Redesigning an antibody Fv against an Mrr-like N-terminal domain

The target is a restriction system protein Mrr-like N-terminal domain-containing protein from Nitrospiraceae.

Target sequence: MDDSSVVERGRNLIKDLKSHVIDTFSKDPRGRLQGEGLGNSEIEKLAGLEIPLDRPPSKKQEHWLTWTIVQRLVADGFVEPVFTKKTKYRLTGMSDHHT

Starting Fv, numbered sequentially along each chain: VH: QVQLQQSDAELVKPGASVKISCKASGYTFTSFLMHWAKQKPEQGLEWIGYIDPGNGDTKYNEKFKGKATLTADKSSSTAYMQLNSLTSEDSAVYFCKRHSLIHWGQGTTLTVSS VL: DIQMTQSPASLSVSVGETVTITCRASENIDSFLAWYQQKQGKSPQLLVYAAILLADGVPSRFSGSGSGTQYSLKINSLQSEDFGSYYCQHYLTRPWTFGGGTRLEIK

Computed backbone of the complex, before any changes:
Amino acid sequence: MDDSSVVERGRNLIKDLKSHVIDTFSKDPRGRLQGEGLGNSEIEKLAGLEIPLDRPPSKKQEHWLTWTIVQRLVADGFVEPVFTKKTKYRLTGMSDHHT
Amino acid sequence: QVQLQQSDAELVKPGASVKISCKASGYTFTSFLMHWAKQKPEQGLEWIGYIDPGNGDTKYNEKFKGKATLTADKSSSTAYMQLNSLTSEDSAVYFCKRHSLIHWGQGTTLTVSS
Amino acid sequence: DIQMTQSPASLSVSVGETVTITCRASENIDSFLAWYQQKQGKSPQLLVYAAILLADGVPSRFSGSGSGTQYSLKINSLQSEDFGSYYCQHYLTRPWTFGGGTRLEIK
């Protein structure tokens, strides 16, 4: 049986996490229009999304939670990559054209 | 729920102009660029250009400069693409697409025939 | 502009087989690559973004891989509903450009 309340709760947690990351970008000048962008580890720290590890991390897959959320925000159109040499992100320029 | 509703298919004669509309709903229209793409039958997609609905700024693929003109009406949340001096090479399906990977209009088929 | 070269142009395969479609970018696109499925008469539907992430509702038999300039879409255990056209697209910089497409035909 599909338990719609369990699924809905999980989807709402994802929405809240996305909103939290968007807010993180908006609070830092580097994350806004004309900003130089924020790297994935910078976003993670500013958003308070660091996950303590019980073991030393492998040299892979650090910051996967934050990276995944950021990629979803890019796909949804809220943020975009900046500079290809060192990947950074900022809110899309459209978000700063409203005022 | 984001929706992009495009105008109906058009059948036009060579030399004419046509204006295709893309009405947006379910989001703040001025918060995202609106892209346009062309697809001929059995062929890939070609990017035409985009418009910033907030200030009217546009950018075009060089191939479509002079052919396409992009505009937006904030009050109706509608983006427009005008195609001028139509030839049979302009026969295609045209899509609007929000600046995102997932939000496409349904497409507008343009047929240019003599 | 970044050019996307997609191969093969078409494939004819049986249900249950595994299919791989490839896409090459003319310069590094840093995994900012999407795959779309397009059914005849419909708009493209996102399958994969960020080279490896499945879009909502996409079956796990689809997977993306690659980095730099070389990318692949793999379909395991092909189903009859998987026929149609497939496109890659980069979204690192503007303009966003597409591969030439792959028409997948089911025998």

Every structure and binding outcome here comes from computation, and nothing has been measured.

1. The first round makes heavy L33W, heavy H99N and light D30N. Heavy L33 rests against target M94, heavy H99 grazes target D76, G77, E80 and T92, and light D30 hydrogen-bonds to target T87. The resulting binder is predicted to grip less firmly than the starting design, which remains the reference. The tryptophan finds no stable partner, heavy N99 only brushes target G77, and the T87 bond fades. Any of these losses could contribute.

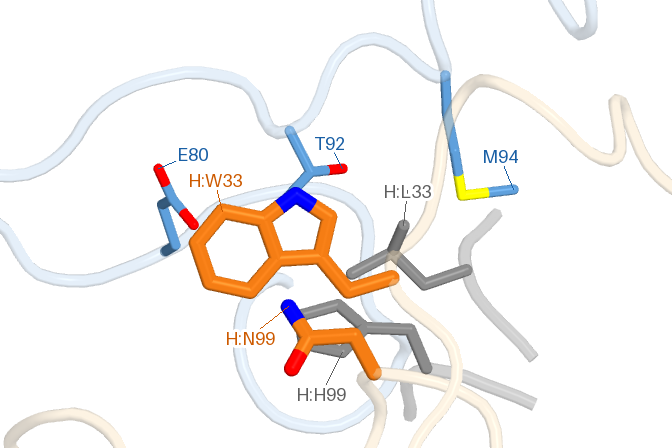
Heavy H99N and L33W near target E80, T92 and M94, with old side chains gray, new ones orange and target residues blue. Only one of the repeated predictions is pictured each time, with dashes for its possible hydrogen bonds; only those that persist from model to model count as bonds in the text.

2. Light D30L replaces the hydrogen-bond partner of target T87, and light Y49N replaces a framework tyrosine lying against target Q71, R72 and A75. On this prediction, the pair would make binding much weaker, and neither is kept. No reliable binding mode emerges. Leucine's side chain cannot hydrogen-bond, and asparagine probably covers too little of the target helix.

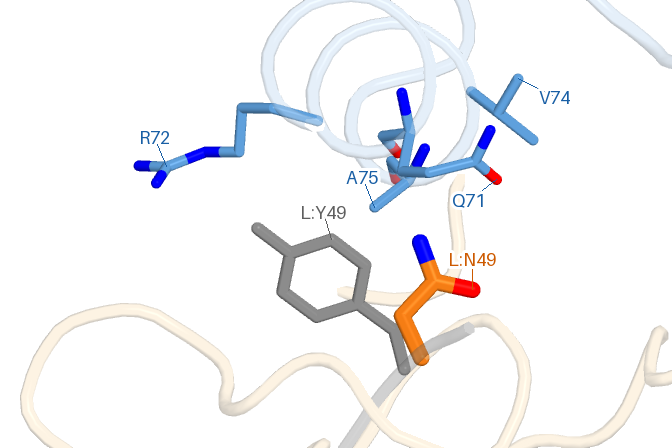
Light Y49N, overlaid on the reference pose, beside target Q71, R72, V74 and A75.

3. Next come heavy T30I, at a residue skimming target M94, and light L92I, at one touching target P81. After these changes, the predicted affinity is about the same, so the reference stands. Heavy I30 brushes target H97, light I92 moves to target F83, and heavy S31 picks up target M94. This looks like an even trade of contacts.

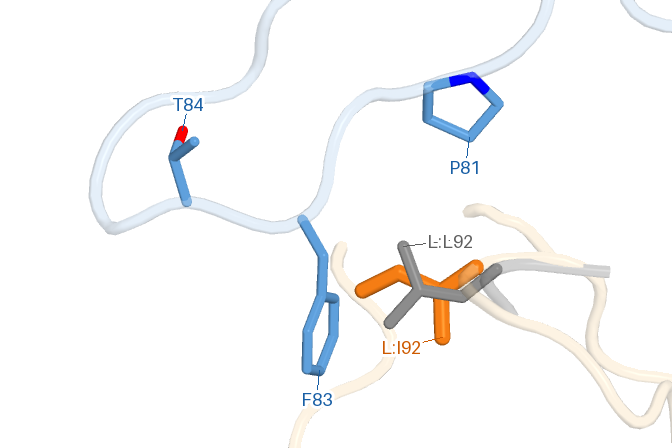
Light L92I with target P81, F83 and T84.

4. Light D30P and Y49T revisit the bond to target T87 and the ring over target Q71, R72 and A75. They yield a binder expected to hold far less firmly than the reference, and both are dropped. The complex cannot be modelled with confidence. Proline offers no side-chain hydrogen bond and constrains the loop, while threonine is much shorter than tyrosine, so either could be responsible.

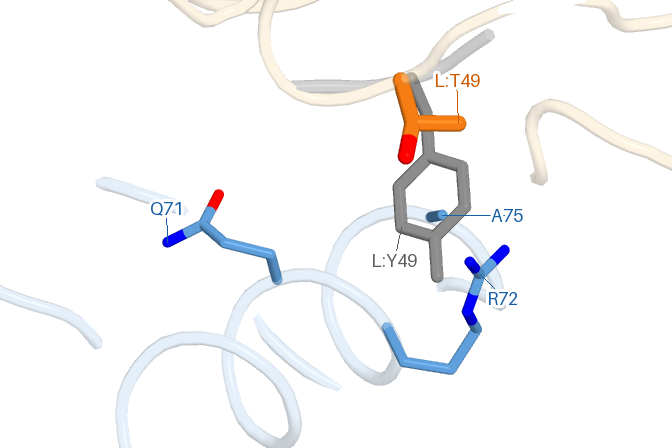
Light Y49T with target Q71, R72 and A75.

5. Heavy L33W, replacing the leucine against target M94, is now paired with light A55G, at a position with no lasting target contact. The prediction is that this would make binding stronger, and the variant becomes the reference. Heavy W33 lies against target E80 and T92, plausibly because its broad ring spans more surface. It found no such seat in round 1, so context seems to matter. The glycine still has no steady partner, though it may help indirectly.

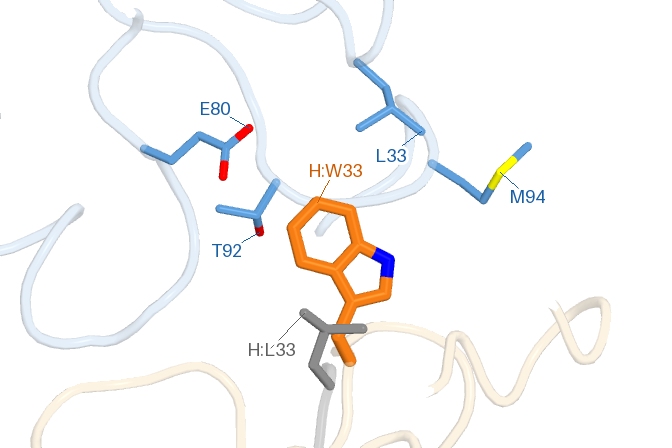
Heavy L33W among target L33, E80, T92 and M94.

6. This round combines heavy F32T, heavy R98L and light L53I. Heavy F32 covers target G77, F78 and H97, heavy R98 hydrogen-bonds to the backbone of target D76, and light L53 meets target W67 and Q71. Afterwards, the computed affinity is lower, and the reference is unchanged. Light I53 keeps its partners, but heavy T32 shifts to target M94, the backbone bond disappears and light L92 leaves target P81. A new bond from heavy T28 to target H97 apparently cannot compensate.

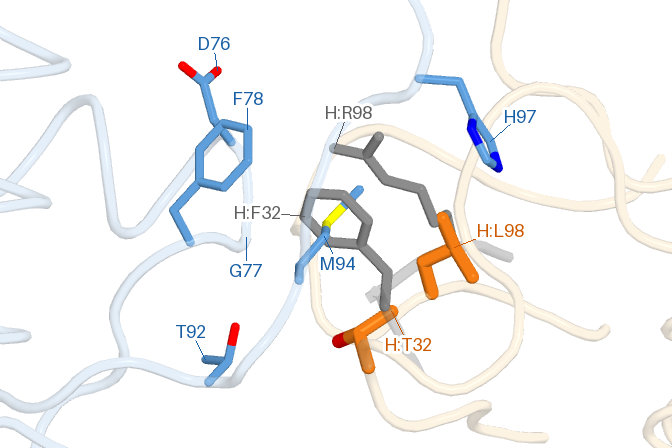
Heavy F32T and R98L around target D76, G77, F78, M94 and H97.

7. The changes are light F32L, L53Q and D56T. Light F32 touches target P81, T87 and Y89, light L53 sits on target W67 and Q71, and light D56 forms a salt bridge with target R72. This gives a binder with a looser predicted grip, so it is set aside. The pose shifts: light L32 retains only P81, which light L92 loses, and light Q53 just skims target W67 and T68. Light T56 hydrogen-bonds to R72 without pairing charges. Poorer hydrophobic cover and the lost salt bridge are both plausible costs.

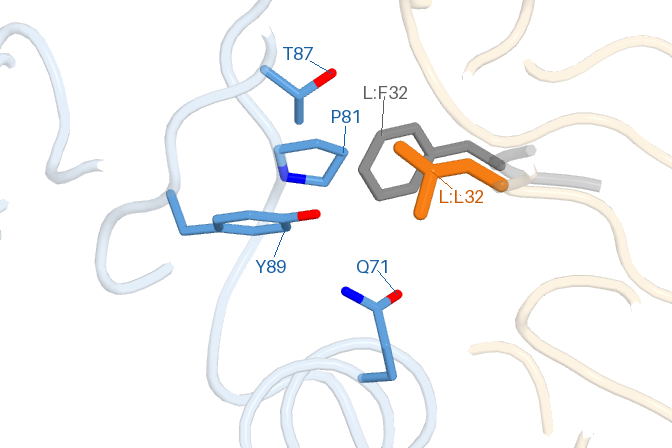
Light F32L with target Q71, P81, T87 and Y89.

8. Light A50E changes a small residue tucked against target W67 and Q71, while light D56R and R94L replace the salt-bridge partners of target R72 and E80, respectively. As modelled, these would weaken binding greatly, and none is retained. No dependable pose is found. Likely problems are a bulky charge pushed against W67 and an arginine facing the positive R72.

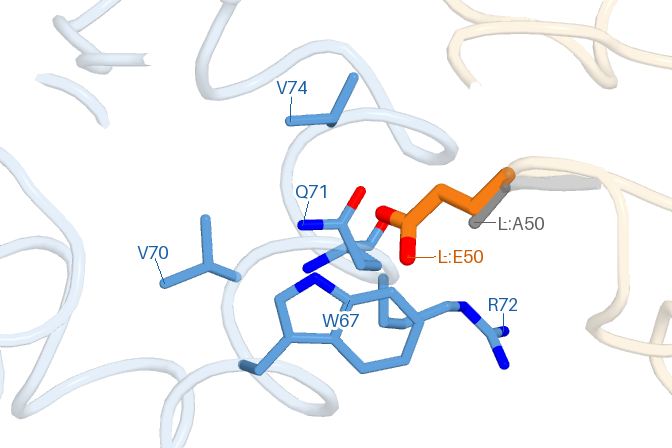
Light A50E, overlaid on the reference pose, near target W67, V70, Q71, R72 and V74.

9. Here the changes are heavy F32Y (contacting target G77, F78 and H97), heavy W33Y (target E80 and T92) and light A50I (target W67 and Q71). With them, the expected affinity is far lower, and the reference stays. The binder has no convincing placement. Light position 50 may lack room for anything as large as isoleucine or glutamate, but the two tyrosines could equally be at fault.

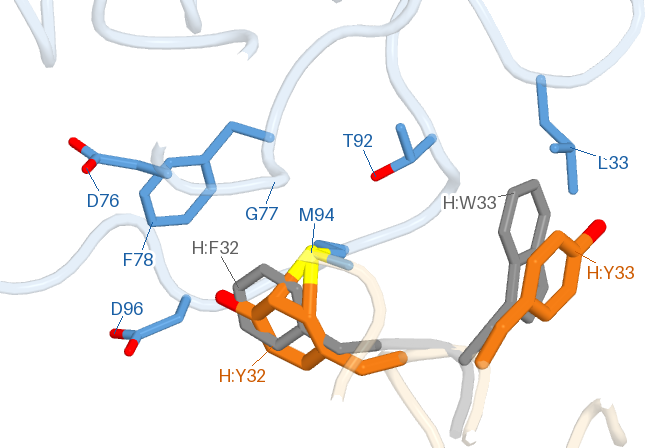
Heavy F32Y and W33Y near target L33, G77, F78, T92 and M94.

10. Light F32M replaces the ring against target P81, T87 and Y89, and light D56E lengthens the acid paired with target R72. They produce a binder predicted to grip more firmly, which takes over as the reference. Light E56 keeps the salt bridge, while light M32 touches only P81 and light L92 loses that contact. The contacts do not explain the gain. Leucine also kept only P81 in round 7, but there the neighbouring changes included removing the acid.

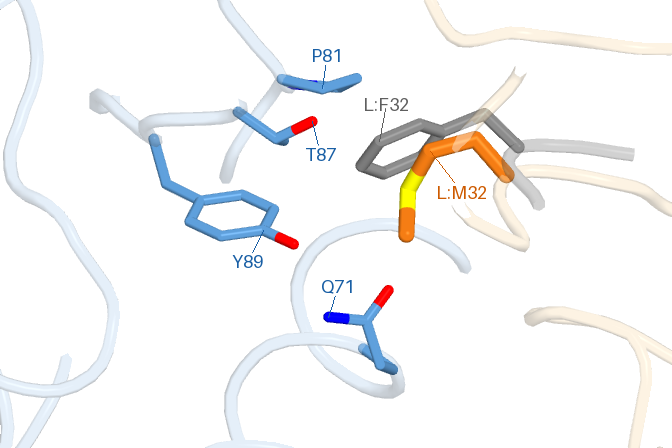
Light F32M with target Q71, P81, T87 and Y89.

11. Heavy R98Q and S100E both concern target D76, whose backbone bonds to the arginine and against which the serine nestles. On this prediction, they would leave binding much weaker, so both are discarded. No trustworthy complex forms in the model. Removing a positive charge and adding a negative one beside an aspartate probably creates repulsion, and glutamate may also crowd the site.

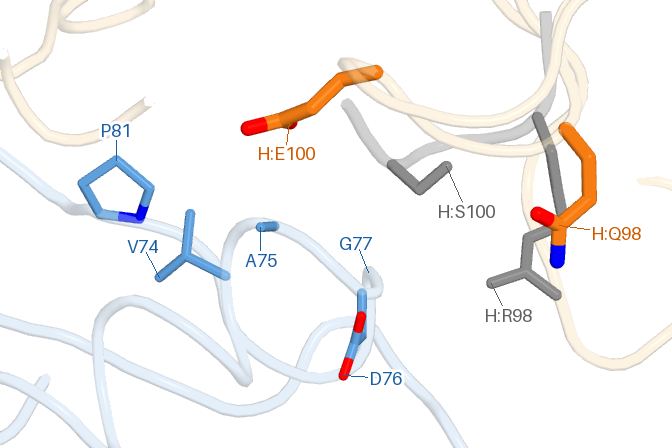
Heavy S100E and R98Q, overlaid on the reference pose, near target V74, A75, D76, G77 and P81.

12. Heavy W33Y returns, this time with heavy S100T. In the current reference the tryptophan only grazes target E80, and the serine sits against target D76. After the swaps, predicted affinity is far lower, and neither is adopted. The pose is too uncertain to read. Threonine's extra methyl may not fit, although W33Y is shared with round 9 and is also a suspect.

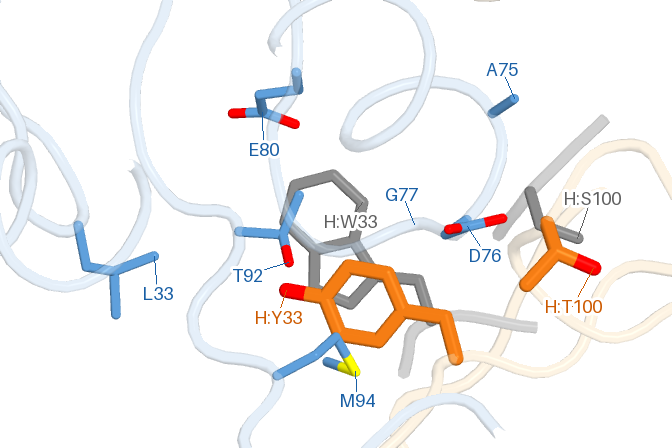
Heavy S100T and W33Y near target L33, A75, D76, G77, E80 and T92.

13. This round makes heavy H99N, light E56D and light R94Y. Heavy H99 leans on target T92, and light E56 pairs with target R72. Light R94 bridges to target E80 but also sits near the like-charged target R90. The result is a binder modelled to hold more tightly, and it becomes the reference. Light D56 preserves the salt bridge, heavy N99 lightly touches target D76, G77 and T92, and light Y94 brushes E80. Relief of repulsion from R90 may outweigh the lost E80 bridge, though no change is tested alone.

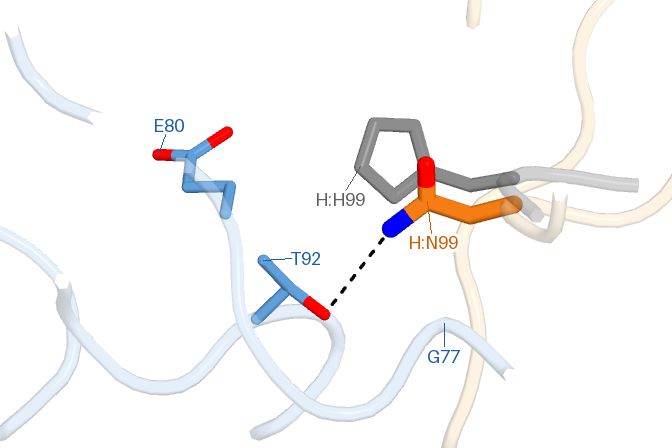
Heavy H99N with target G77, E80 and T92.

14. Heavy W33H shrinks a ring that now contacts target L33, E80 and G93, and light Y49M replaces the ring on target Q71, R72 and A75. Together they would, by this prediction, make binding far weaker, and the reference holds. The histidine has no persistent contact, and the methionine keeps R72 and A75 but loses Q71. Both sites seem to favor a broad aromatic face.

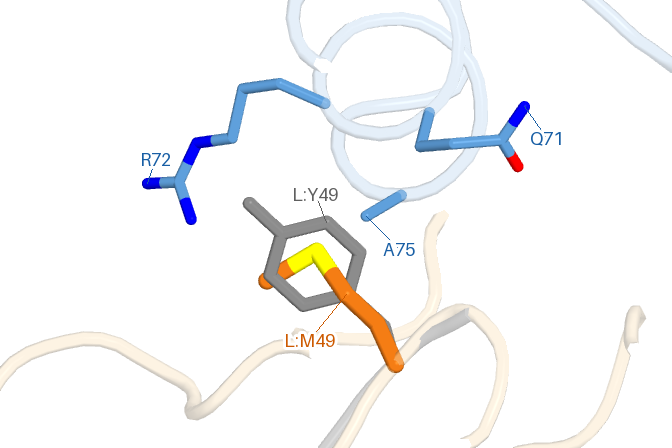
Light Y49M with target Q71, R72 and A75.

15. Next are light Y49S (against target Q71, R72 and A75), light D56Q (paired with target R72) and light L92W (against target F83 and T87). Following these changes, the computed affinity is much lower, and all are dropped. No credible pose remains. Losing both the ring and the acid around R72 is a likely cause, and tryptophan may be too bulky at light position 92.

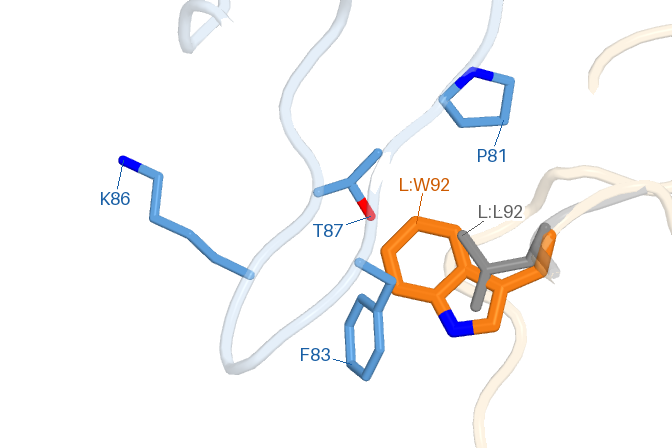
Light L92W, overlaid on the reference pose, near target P81, F83, K86 and T87.

16. Heavy L101F enlarges a residue that touches target A75 and shares a backbone hydrogen bond with it. Light Y49F removes the hydroxyl from the ring on target Q71, R72 and A75. The pair yields a binder with a less firm predicted hold, and is not kept. Both phenylalanines preserve those contacts, heavy N99 gains a backbone bond to target G77, and heavy W33 loses target G93. These small differences do not clearly explain the decline.

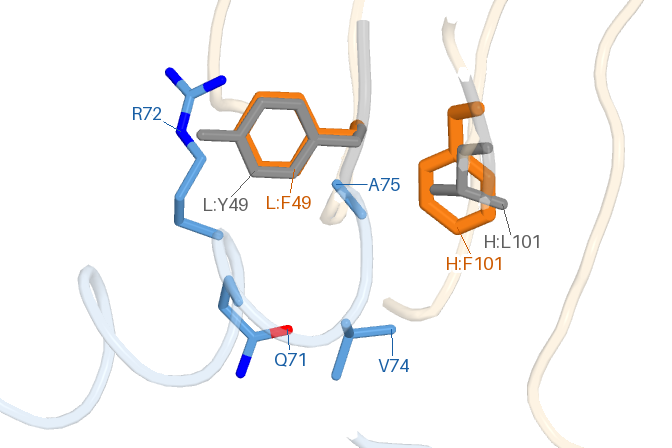
Light Y49F and heavy L101F with target Q71, R72, V74 and A75.

17. Heavy F32N, light D30N and light Y49F alter the residues facing target G77 and F78, target T87, and target Q71, R72 and A75, respectively. The prediction is that they would make binding much weaker, leaving the reference in place. Both light replacements keep their contacts. Heavy N32 moves to target M94, as threonine did in round 6, while heavy R98 loses its bond to target D76 and heavy W33 loses target G93. Heavy F32 may therefore help seat its neighbours, though the light changes could contribute.

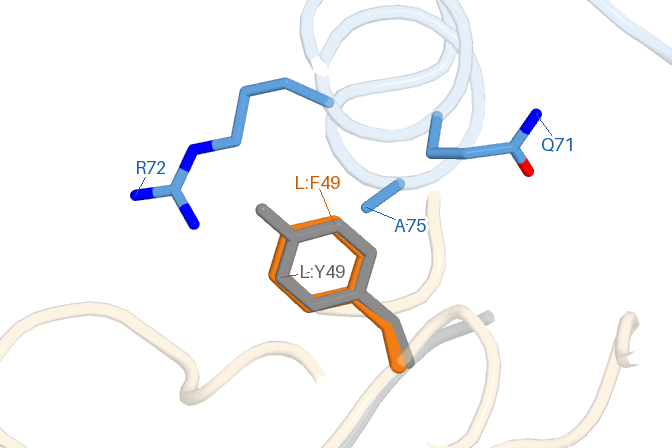
Light Y49F with target Q71, R72 and A75.

The best design overall comes from round 13 and carries heavy L33W and H99N with light F32M, A55G and R94Y. It is predicted to bind far better than the start, with moderate confidence in the modelled interface.

Final sequence: VH: QVQLQQSDAELVKPGASVKISCKASGYTFTSFWMHWAKQKPEQGLEWIGYIDPGNGDTKYNEKFKGKATLTADKSSSTAYMQLNSLTSEDSAVYFCKRNSLIHWGQGTTLTVSS VL: DIQMTQSPASLSVSVGETVTITCRASENIDSMLAWYQQKQGKSPQLLVYAAILLGDGVPSRFSGSGSGTQYSLKINSLQSEDFGSYYCQHYLTYPWTFGGGTRLEIK

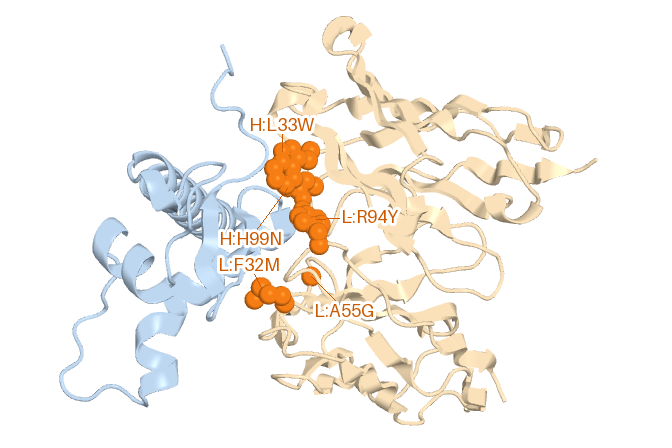
The whole final complex, with the target pale blue, the binder pale orange and side chains that differ from the start as orange spheres.

Since changes came in groups, preferences at single positions are inferences. Along the target helix spanning W67 to D76, the predictions favor tyrosine at light 49, a small alanine at light 50, hydrophobic residues at light 52 and 53, and light Y91 against target V74. Target R72 is best met by an acid at light 56, either aspartate or glutamate. Around target A75 and D76, they favor heavy R98 and L101 for backbone hydrogen bonds, with a small serine at heavy 100.

Beyond the helix, they favor heavy F32 over target G77 and F78, and heavy W33 across target L33, E80 and G93. The target strands suit light M32 at P81, light L92 at F83 and T87, and light D30 bonding to T87, while neutral tyrosine at light 94 may suit the mixed charges of target E80 and R90. The things to avoid, on these predictions, are replacing light Y49 or heavy F32, shrinking heavy W33, enlarging light A50 or heavy S100, and placing like charges beside target R72 or D76.